The target is a MarR family transcriptional regulator from Roseobacteraceae.

Target sequence: MADAARGLMFFLRDLPDLDMIAGFGPATGGADPDAILSQLNALRDASLRLRRIERFLSSHGFSQAQFLTIMVIVREPGRDALSPAEIAARLDVSRPVLSKMLVTMERNGLVTRLADKTDGRRSEISPTTEGRARFDALLPGYFEALMSPLPQT

Starting minibinder: SMTREEQGEAFFELMAQVVYIAYEAKLRWFLSIAGVDTGDSDGFTPEDIAAVMRDLQREFDADVAALRRAVDADLAAD

Co-folded model of the target and the binder:
């Protein structure tokens, strides 16, 4: 974790400016310095927002991956459950890694396994009543963390 | 204005920060899946977590080293 913080200190402390970008000359491939600065600031903003979201969720006993697992299920049109393979695809996570997280979520009462409607030996994952209620209760804080203005340097 | 060598170093530093952001995102995502930030990492031994963190650090170091070589080669071609 200490190594993970070093790059953020660079961005938070030493934001790029137009003079630095203009100084790169041909290395930019002729890109407009303002456009380059805009992309660099977007990366900084995304990093800061992700940290704020993570801090909010963990203070309430949720990891970001657990929260998004429930979100992808509840937002799926016409479905109230998804297979582990479908969840893994939506989160861009390998099946073995996702399966380990789902064990934890099931043990903690956040999700439950249901029999597949077409094959009773295959299971789908659905939020429990408690898991859904906790997810719903966190949504306002999640969007506040996502949308609040970022501090300037 | 910057010298060519100063331009190369500034470019290296900026791109290294971009590489770091990418690897930090991978690390944070893995830690969230593994449950480290909630203290509930069932299914992942401390050794499993440490191995993934070492692999990510190795990938980051290799990418930064490759970036350094590319910048140095560009300066030497002058």
């Amino acid at each position: 974790m200490a190594d993970a913080a070093r790059g953020l200190m660079f961005f938070l402390r030493d934001l790029p400016d137009l003079d630095m970008i203009a100084g790169f000359g041909p290395a930019t491939g002729g890109a407009d310095p303002d456009a380059i600065l805009s992309q660099l600031n977007a990366l900084r903003d995304a990093s800061l927002r992700l940290r704020r979201i993570e801090r909010f969720l963990s203070s309430h006993g949720f990891s970001q991956a657990q929260f998004l697992t429930i979100m992808v299920i509840v937002r799926e049109p016409g479905r109230d459950a998804l297979s582990p393979a479908e969840i893994a695809a939506r989160l861009d996570v390998s099946r073995p890694v996702l399966s380990k997280m789902l064990v934890t979520m099931e043990r903690n009462g956040l999700v439950t396994r249901l029999a597949d409607k077409t094959d009773g030996r295959r299971s789908e994952i659905s939020p429990t009543t408690e898991g859904r209620a906790r997810f719903d209760a966190l949504l306002p804080g999640y969007f506040e963390a996502l949308m609040s203005p970022l501090p300037q340097t | 204005s910057m010298t060519r060598e100063e331009q190369g170093e500034a470019f290296f530093e900026l791109m290294a920060q971009v590489v770091y952001i990418a690897y930090e995102a991978k690390l944070r995502w893995f830690l969230s899946i593994a449950g480290v930030d909630t203290g509930d990492s069932d299914g992942f031994t401390p050794e499993d977590i440490a191995a993934v963190m070492r692999d990510l650090q190795r990938e980051f170091d290799a990418d930064v080293a490759a970036l350094r070589r590319a910048v140095d080669a560009d300066l030497a071609a002058d």

Every structure and effect described here is a model's prediction, plausible but untested by experiment.

The first trial is Phe11→Trp + Gln57→His. In the binder, Phe11 rests against the target's Phe24 and Ala27, while Gln57 has no lasting contact. In predicted binding, the pair is neither a gain nor a loss, so the starting design remains our reference, the best so far. Trp11 keeps the same partners, suggesting that either aromatic ring can serve, and His57 stays out of contact.

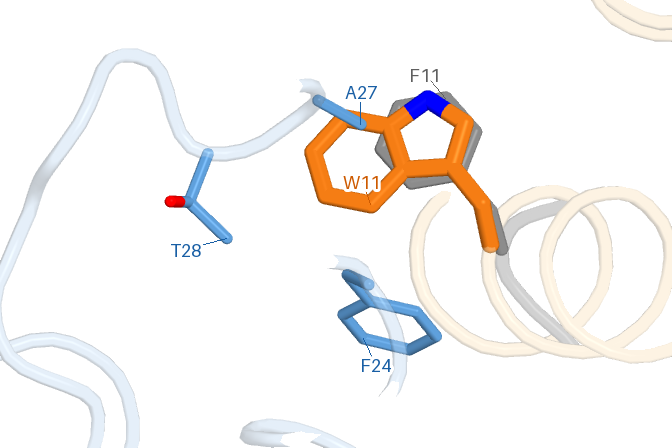
Phe11→Trp beside target Phe24 and Ala27, with the old side chain in gray, the new one in orange and target residues in blue. Each close-up shows one of several predicted models, with close polar atoms joined by dashes; the discussion ignores those that don't recur across predictions.

Next comes Asp42→Ile + Phe44→Leu, in the binder's loop. Asp42 forms a salt bridge with the target's Arg107, and Phe44 leans on its Lys100. When you put these edits in, predicted affinity falls. The model cannot place the variant reliably; losing the charge, the ring or both could be responsible.

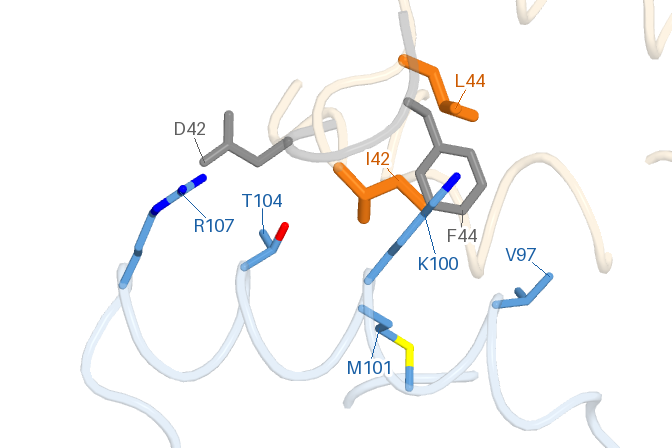
Asp42→Ile + Phe44→Leu near target Lys100 and Arg107.

In the same loop, Thr38→Val changes a residue lying against the target's Phe62 and Ser63. For this variant, binding probably improves, and it becomes the reference. Val38 keeps those partners and adds the target's Ser58 and Gly61. Trading a hydroxyl for a methyl preserves the branched shape and likely suits a site that rewards close fit over polarity.

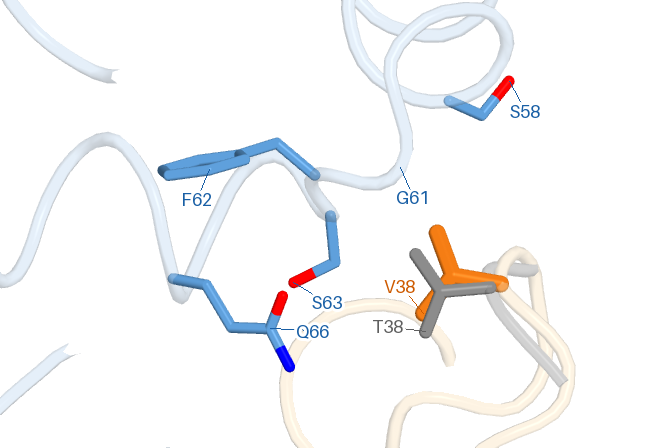
Thr38→Val with target Ser58, Gly61, Phe62 and Ser63.

Ile21→Val shortens a first-helix side chain that touches the target's Leu12. In modelled binding, this is neither a step forward nor back, and the reference stands. Valine still reaches Leu12, so the missing carbon seems dispensable.

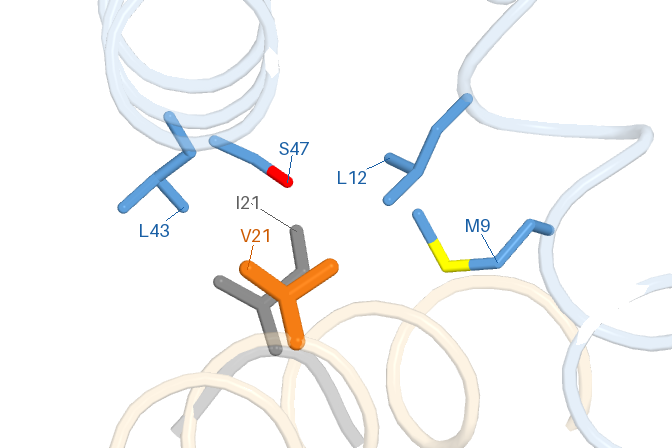
Ile21→Val near target Leu12 and Leu43.

Further along that helix is Arg28→Phe. The arginine forms a salt bridge with the target's Glu54 and lies against its Arg51, despite their like charges. With this edit, predicted affinity drops. Phenylalanine keeps the Arg51 contact but loses the bridge, which apparently matters more than relieving the repulsion.

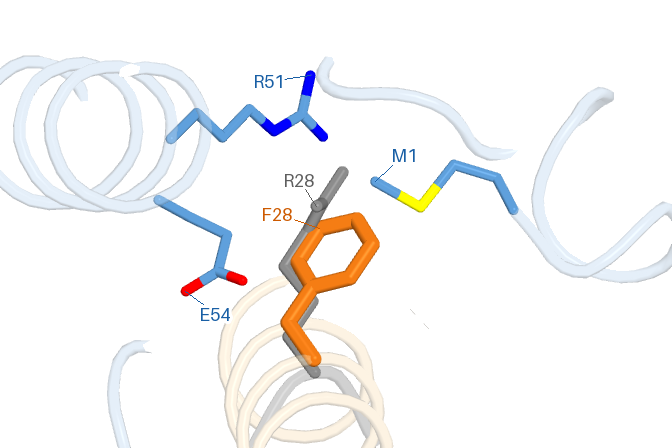
Arg28→Phe with target Arg51 and Glu54.

Now consider Ile21→Val + Phe44→Val. In the reference, Ile21 meets the target's Leu12, and Phe44 its Val97 and Lys100. Binding probably deteriorates sharply, and no dependable arrangement of the complex emerges. Since Val21 alone was tolerated, suspicion falls on position 44, where valine may be too small to replace the ring.

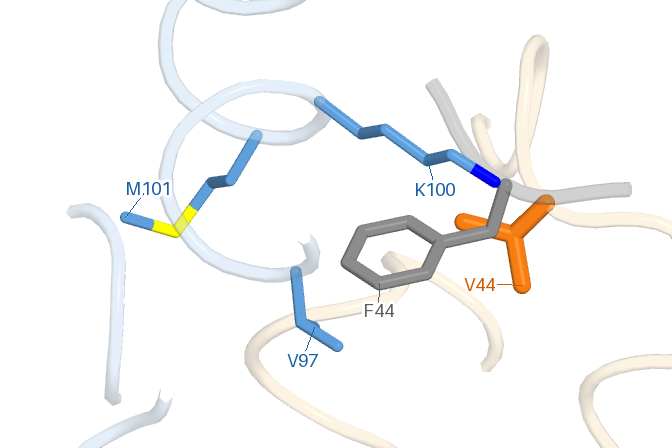
Phe44→Val near target Val97 and Lys100.

Leu14→Lys + Ala70→Arg edits both helices. Leu14 touches the target's Pro16 and Leu40, while Ala70 has no steady partner. The pair is a predicted improvement and is carried forward. Lys14 forms a salt bridge with the target's Asp14 and lies along its Pro16 and Met20, and Arg70 hydrogen-bonds to the backbone of target Ala27. The binder's Arg4 also engages target Gly23 and Phe24. Both long, charged side chains find polar partners, so either could explain the gain.

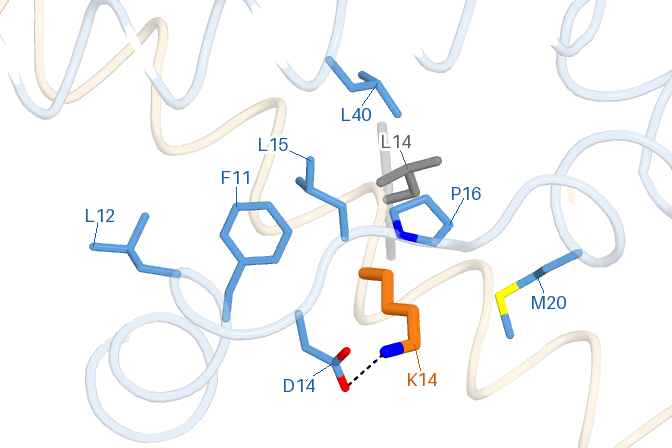
Leu14→Lys with target Asp14, Pro16, Met20 and Leu40.

The next trial is Phe11→Leu + Ile21→Asp. Phe11 now contacts the target's Met20 and Phe24, and Ile21 its Leu12 and Leu43. When you put these in, computed affinity falls steeply. Leu11 loses Met20, Asp21 loses Leu43, and the binder's Arg4 and Arg70 give up their hydrogen bonds to the target backbone. A smaller side chain at 11 and a charge among leucines are both plausible costs.

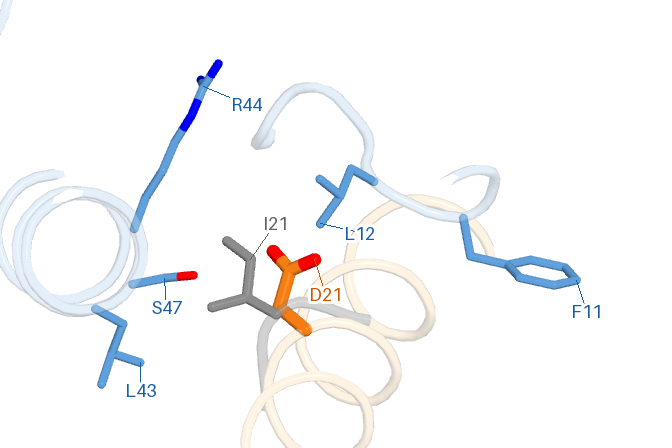
Ile21→Asp near target Leu12 and Leu43.

Ser32→Ala + Ile33→Met alters the end of the first helix. Ser32 hydrogen-bonds to the backbone of target Ala65, touches Gln64 and makes a backbone hydrogen bond to Ser63. Ile33 nestles among the target's Ala65, Val93, Val97 and Met101. Binding probably becomes much weaker. Ala32 retains only the Ser63 bond, while Met33 keeps isoleucine's partners and adds target Leu98. The lost hydroxyl is a likely cause, though flexible methionine may also fit less well.

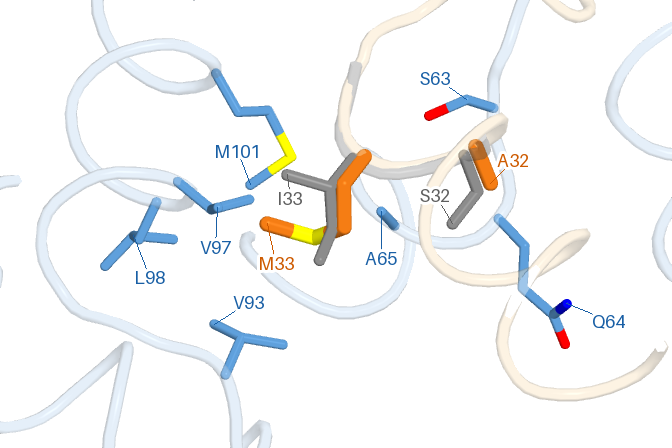
Ser32→Ala + Ile33→Met among target Ser63, Ala65, Val93, Val97 and Met101.

Phe11→Trp + Ser32→Gln revisits the ring on the target's Met20 and Phe24 and the serine beside its Ser63, Gln64 and Ala65. In predicted binding, this is a large step backward, and the binder's placement becomes uncertain. Tryptophan was tolerated in the starting design, so glutamine may be too long for the serine's niche, although this trial cannot separate the edits.

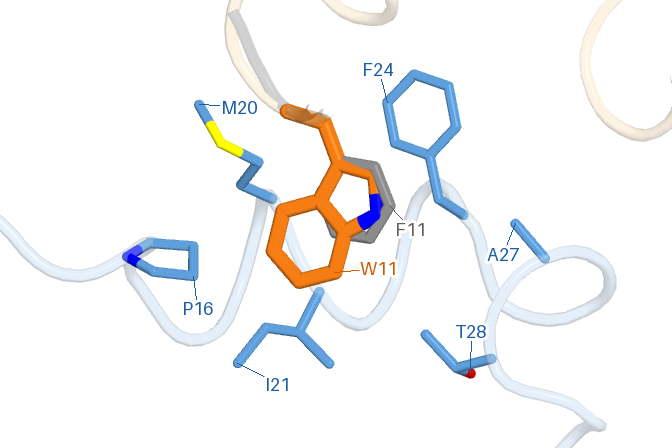
Phe11→Trp near target Met20 and Phe24, with the variant laid onto the earlier design's pose.

On the second helix, Leu75→Tyr replaces a residue resting on the target's Phe24. With this edit, modelled affinity declines. Tyrosine only grazes Phe24, and the binder's Arg4 and Gln7 lose contact with it too. The larger ring seems to unsettle the cluster around that phenylalanine.

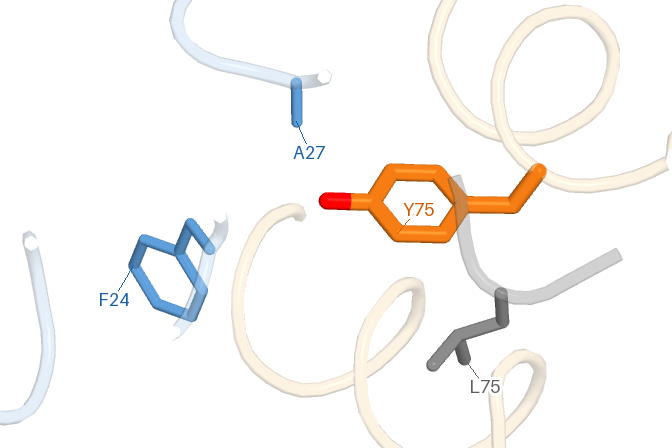
Leu75→Tyr beside target Phe24 and Ala27.

Back in the loop, Asp37→Glu lengthens a side chain touching the target's Ser63. Binding probably persists unchanged, and we keep the reference. Glu37 leaves Ser63 and approaches the like charge of target Glu54, yet no clear penalty appears, perhaps because this position contributes little.

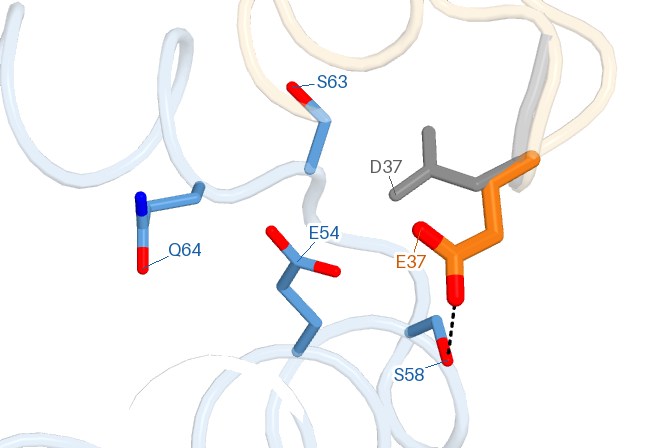
Asp37→Glu near target Glu54 and Ser63.

Then we have Arg4→Lys + Met15→Leu. Arg4 hydrogen-bonds to the backbone of target Gly23 and lies on Phe24, while Met15 touches the target's Pro16 and Leu40. The pair is a major setback for predicted binding. Lys4 finds no steady partner, and Leu15 only brushes Leu40. Both edits look conservative, but each shortens a side chain whose reach may matter.

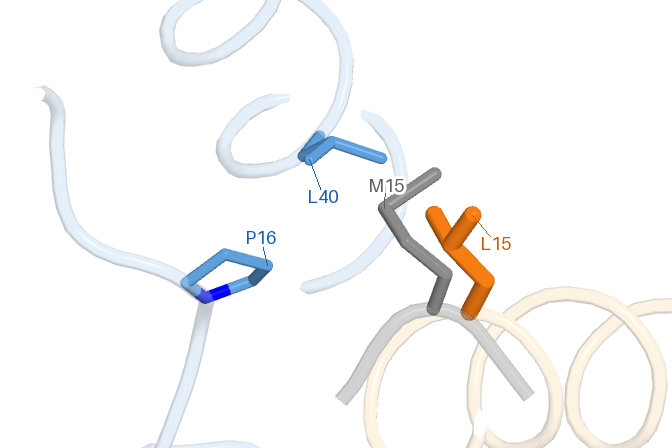
Met15→Leu near target Pro16 and Leu40.

Phe44→Leu now comes alone, replacing the ring that lies against the target's Val97 and Lys100. When you put it in, predicted affinity drops sharply. Leucine keeps Lys100 but loses Val97. Here the cost belongs to a single edit, and it agrees with the earlier trials at 44: a smaller aliphatic side chain apparently cannot span this surface.

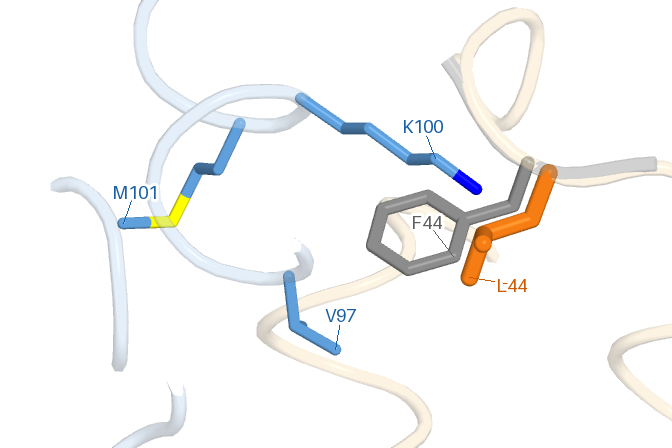
Phe44→Leu with target Val97 and Lys100.

Nearby is Asp40→Gln + Gly43→Gln. Asp40 touches the target's Thr104 and hydrogen-bonds to its Asn108, while Gly43 scarcely meets its Lys100 and Thr104. For this variant, binding probably improves, making it the reference. Gln40 hydrogen-bonds to the target's Gln66 as well as Asn108, and Gln43 lies against its Lys100 and Val103. The added reach at either position could account for the gain.

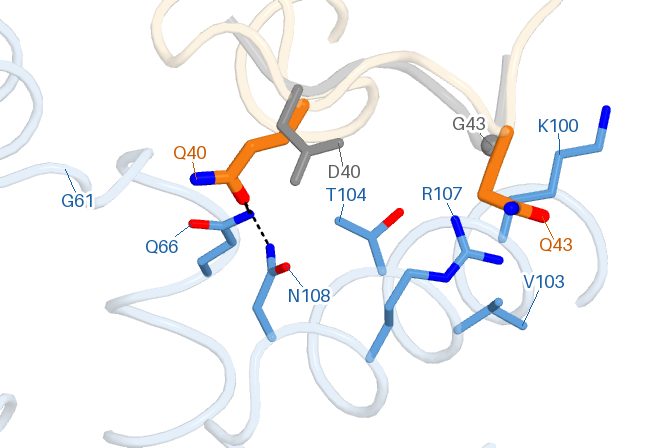
Asp40→Gln + Gly43→Gln with target Gln66, Lys100, Val103 and Asn108.

Gly8→Glu + Gln40→Gly changes a first-helix glycine that skims the target's Phe24 and the glutamine bonded to its Gln66 and Asn108. In computed binding, this is a step backward. Glu8 still hardly touches Phe24, Gly40 loses its hydrogen bonds, and the binder's Arg4 slips off target Gly23 and Phe24. A new bond from the binder's Ser41 to target Thr104 apparently does not compensate, and either edit may contribute to the loss.

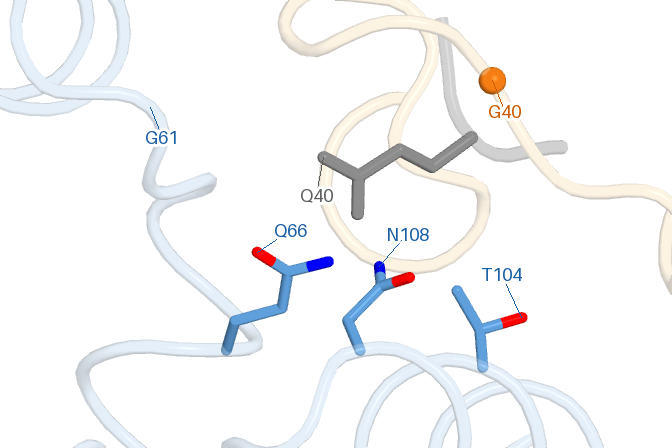
Gln40→Gly near target Gln66 and Asn108.

Now take Val19→Pro + Asp74→Thr. Val19, in the first helix, has no regular partner. Asp74, in the second, touches the target's Phe24, Pro26 and Ala27 and hydrogen-bonds to the Ala27 backbone. With these edits, predicted affinity rises, and both are kept. Thr74 preserves that bond and the Phe24 and Pro26 contacts, while the binder's Val71 gains target Phe24 and its Phe11 regains target Ala27. Removing a charge may suit this nonpolar patch. Pro19 stays out of contact, so the contacts cannot explain any part it plays.

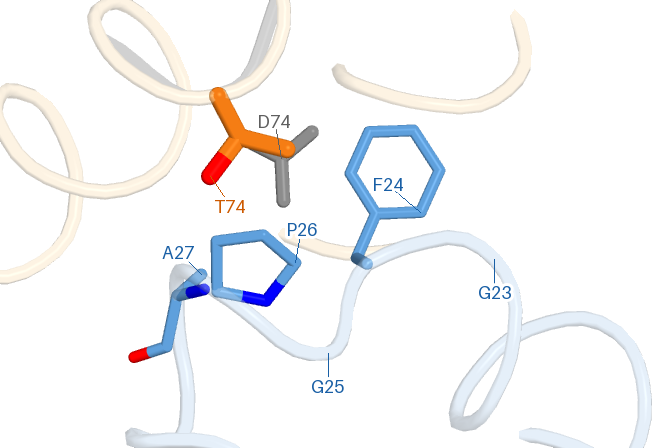
Asp74→Thr with target Phe24, Pro26 and Ala27.

That design is the best overall, predicted to bind far better than the start. It carries Leu14→Lys + Val19→Pro + Thr38→Val + Asp40→Gln + Gly43→Gln + Ala70→Arg + Asp74→Thr.

Final minibinder: SMTREEQGEAFFEKMAQVPYIAYEAKLRWFLSIAGVDVGQSDQFTPEDIAAVMRDLQREFDADVAALRRRVDATLAAD

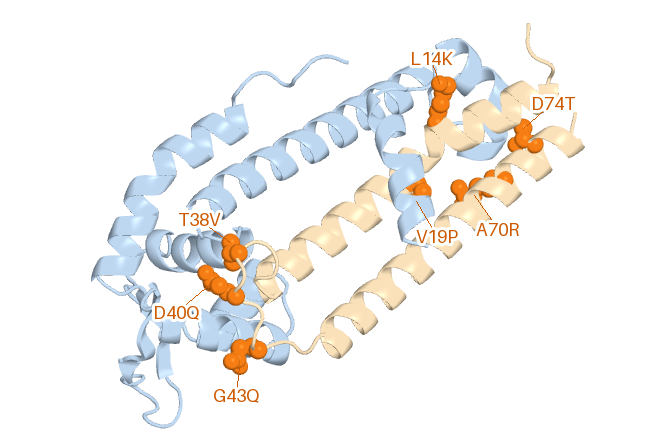
The whole final complex, with the target in pale blue, the binder in pale orange and side chains that differ from the start as orange spheres.

So what does this target want? Around its Phe24, the predictions favor an aromatic ring at binder position 11, leucine rather than tyrosine at 75, and Arg4 and Thr74 bonding to the nearby target backbone. They also favor the long side chains of Lys14, Met15 and Arg70, though these were only tested in pairs of edits.

Further along the first helix, they favor a branched hydrophobic residue at 21 and an arginine at 28 to pair with target Glu54. Small, hydrogen-bonding Ser32 belongs beside the backbone of target Ala65, with Trp29, never varied, and Ile33 covering the hydrophobic surface around target Val93. In the loop, the preference is for Val38, glutamines at 40 and 43, Asp42 facing target Arg107, and especially Phe44 across target Val97 and Lys100.

The predictions argue most clearly against shrinking Phe44, removing the Arg28 salt bridge or enlarging Leu75. With less certainty, they also discourage placing a charge at 21, replacing Ser32, or shortening side chains that only just reach their partners.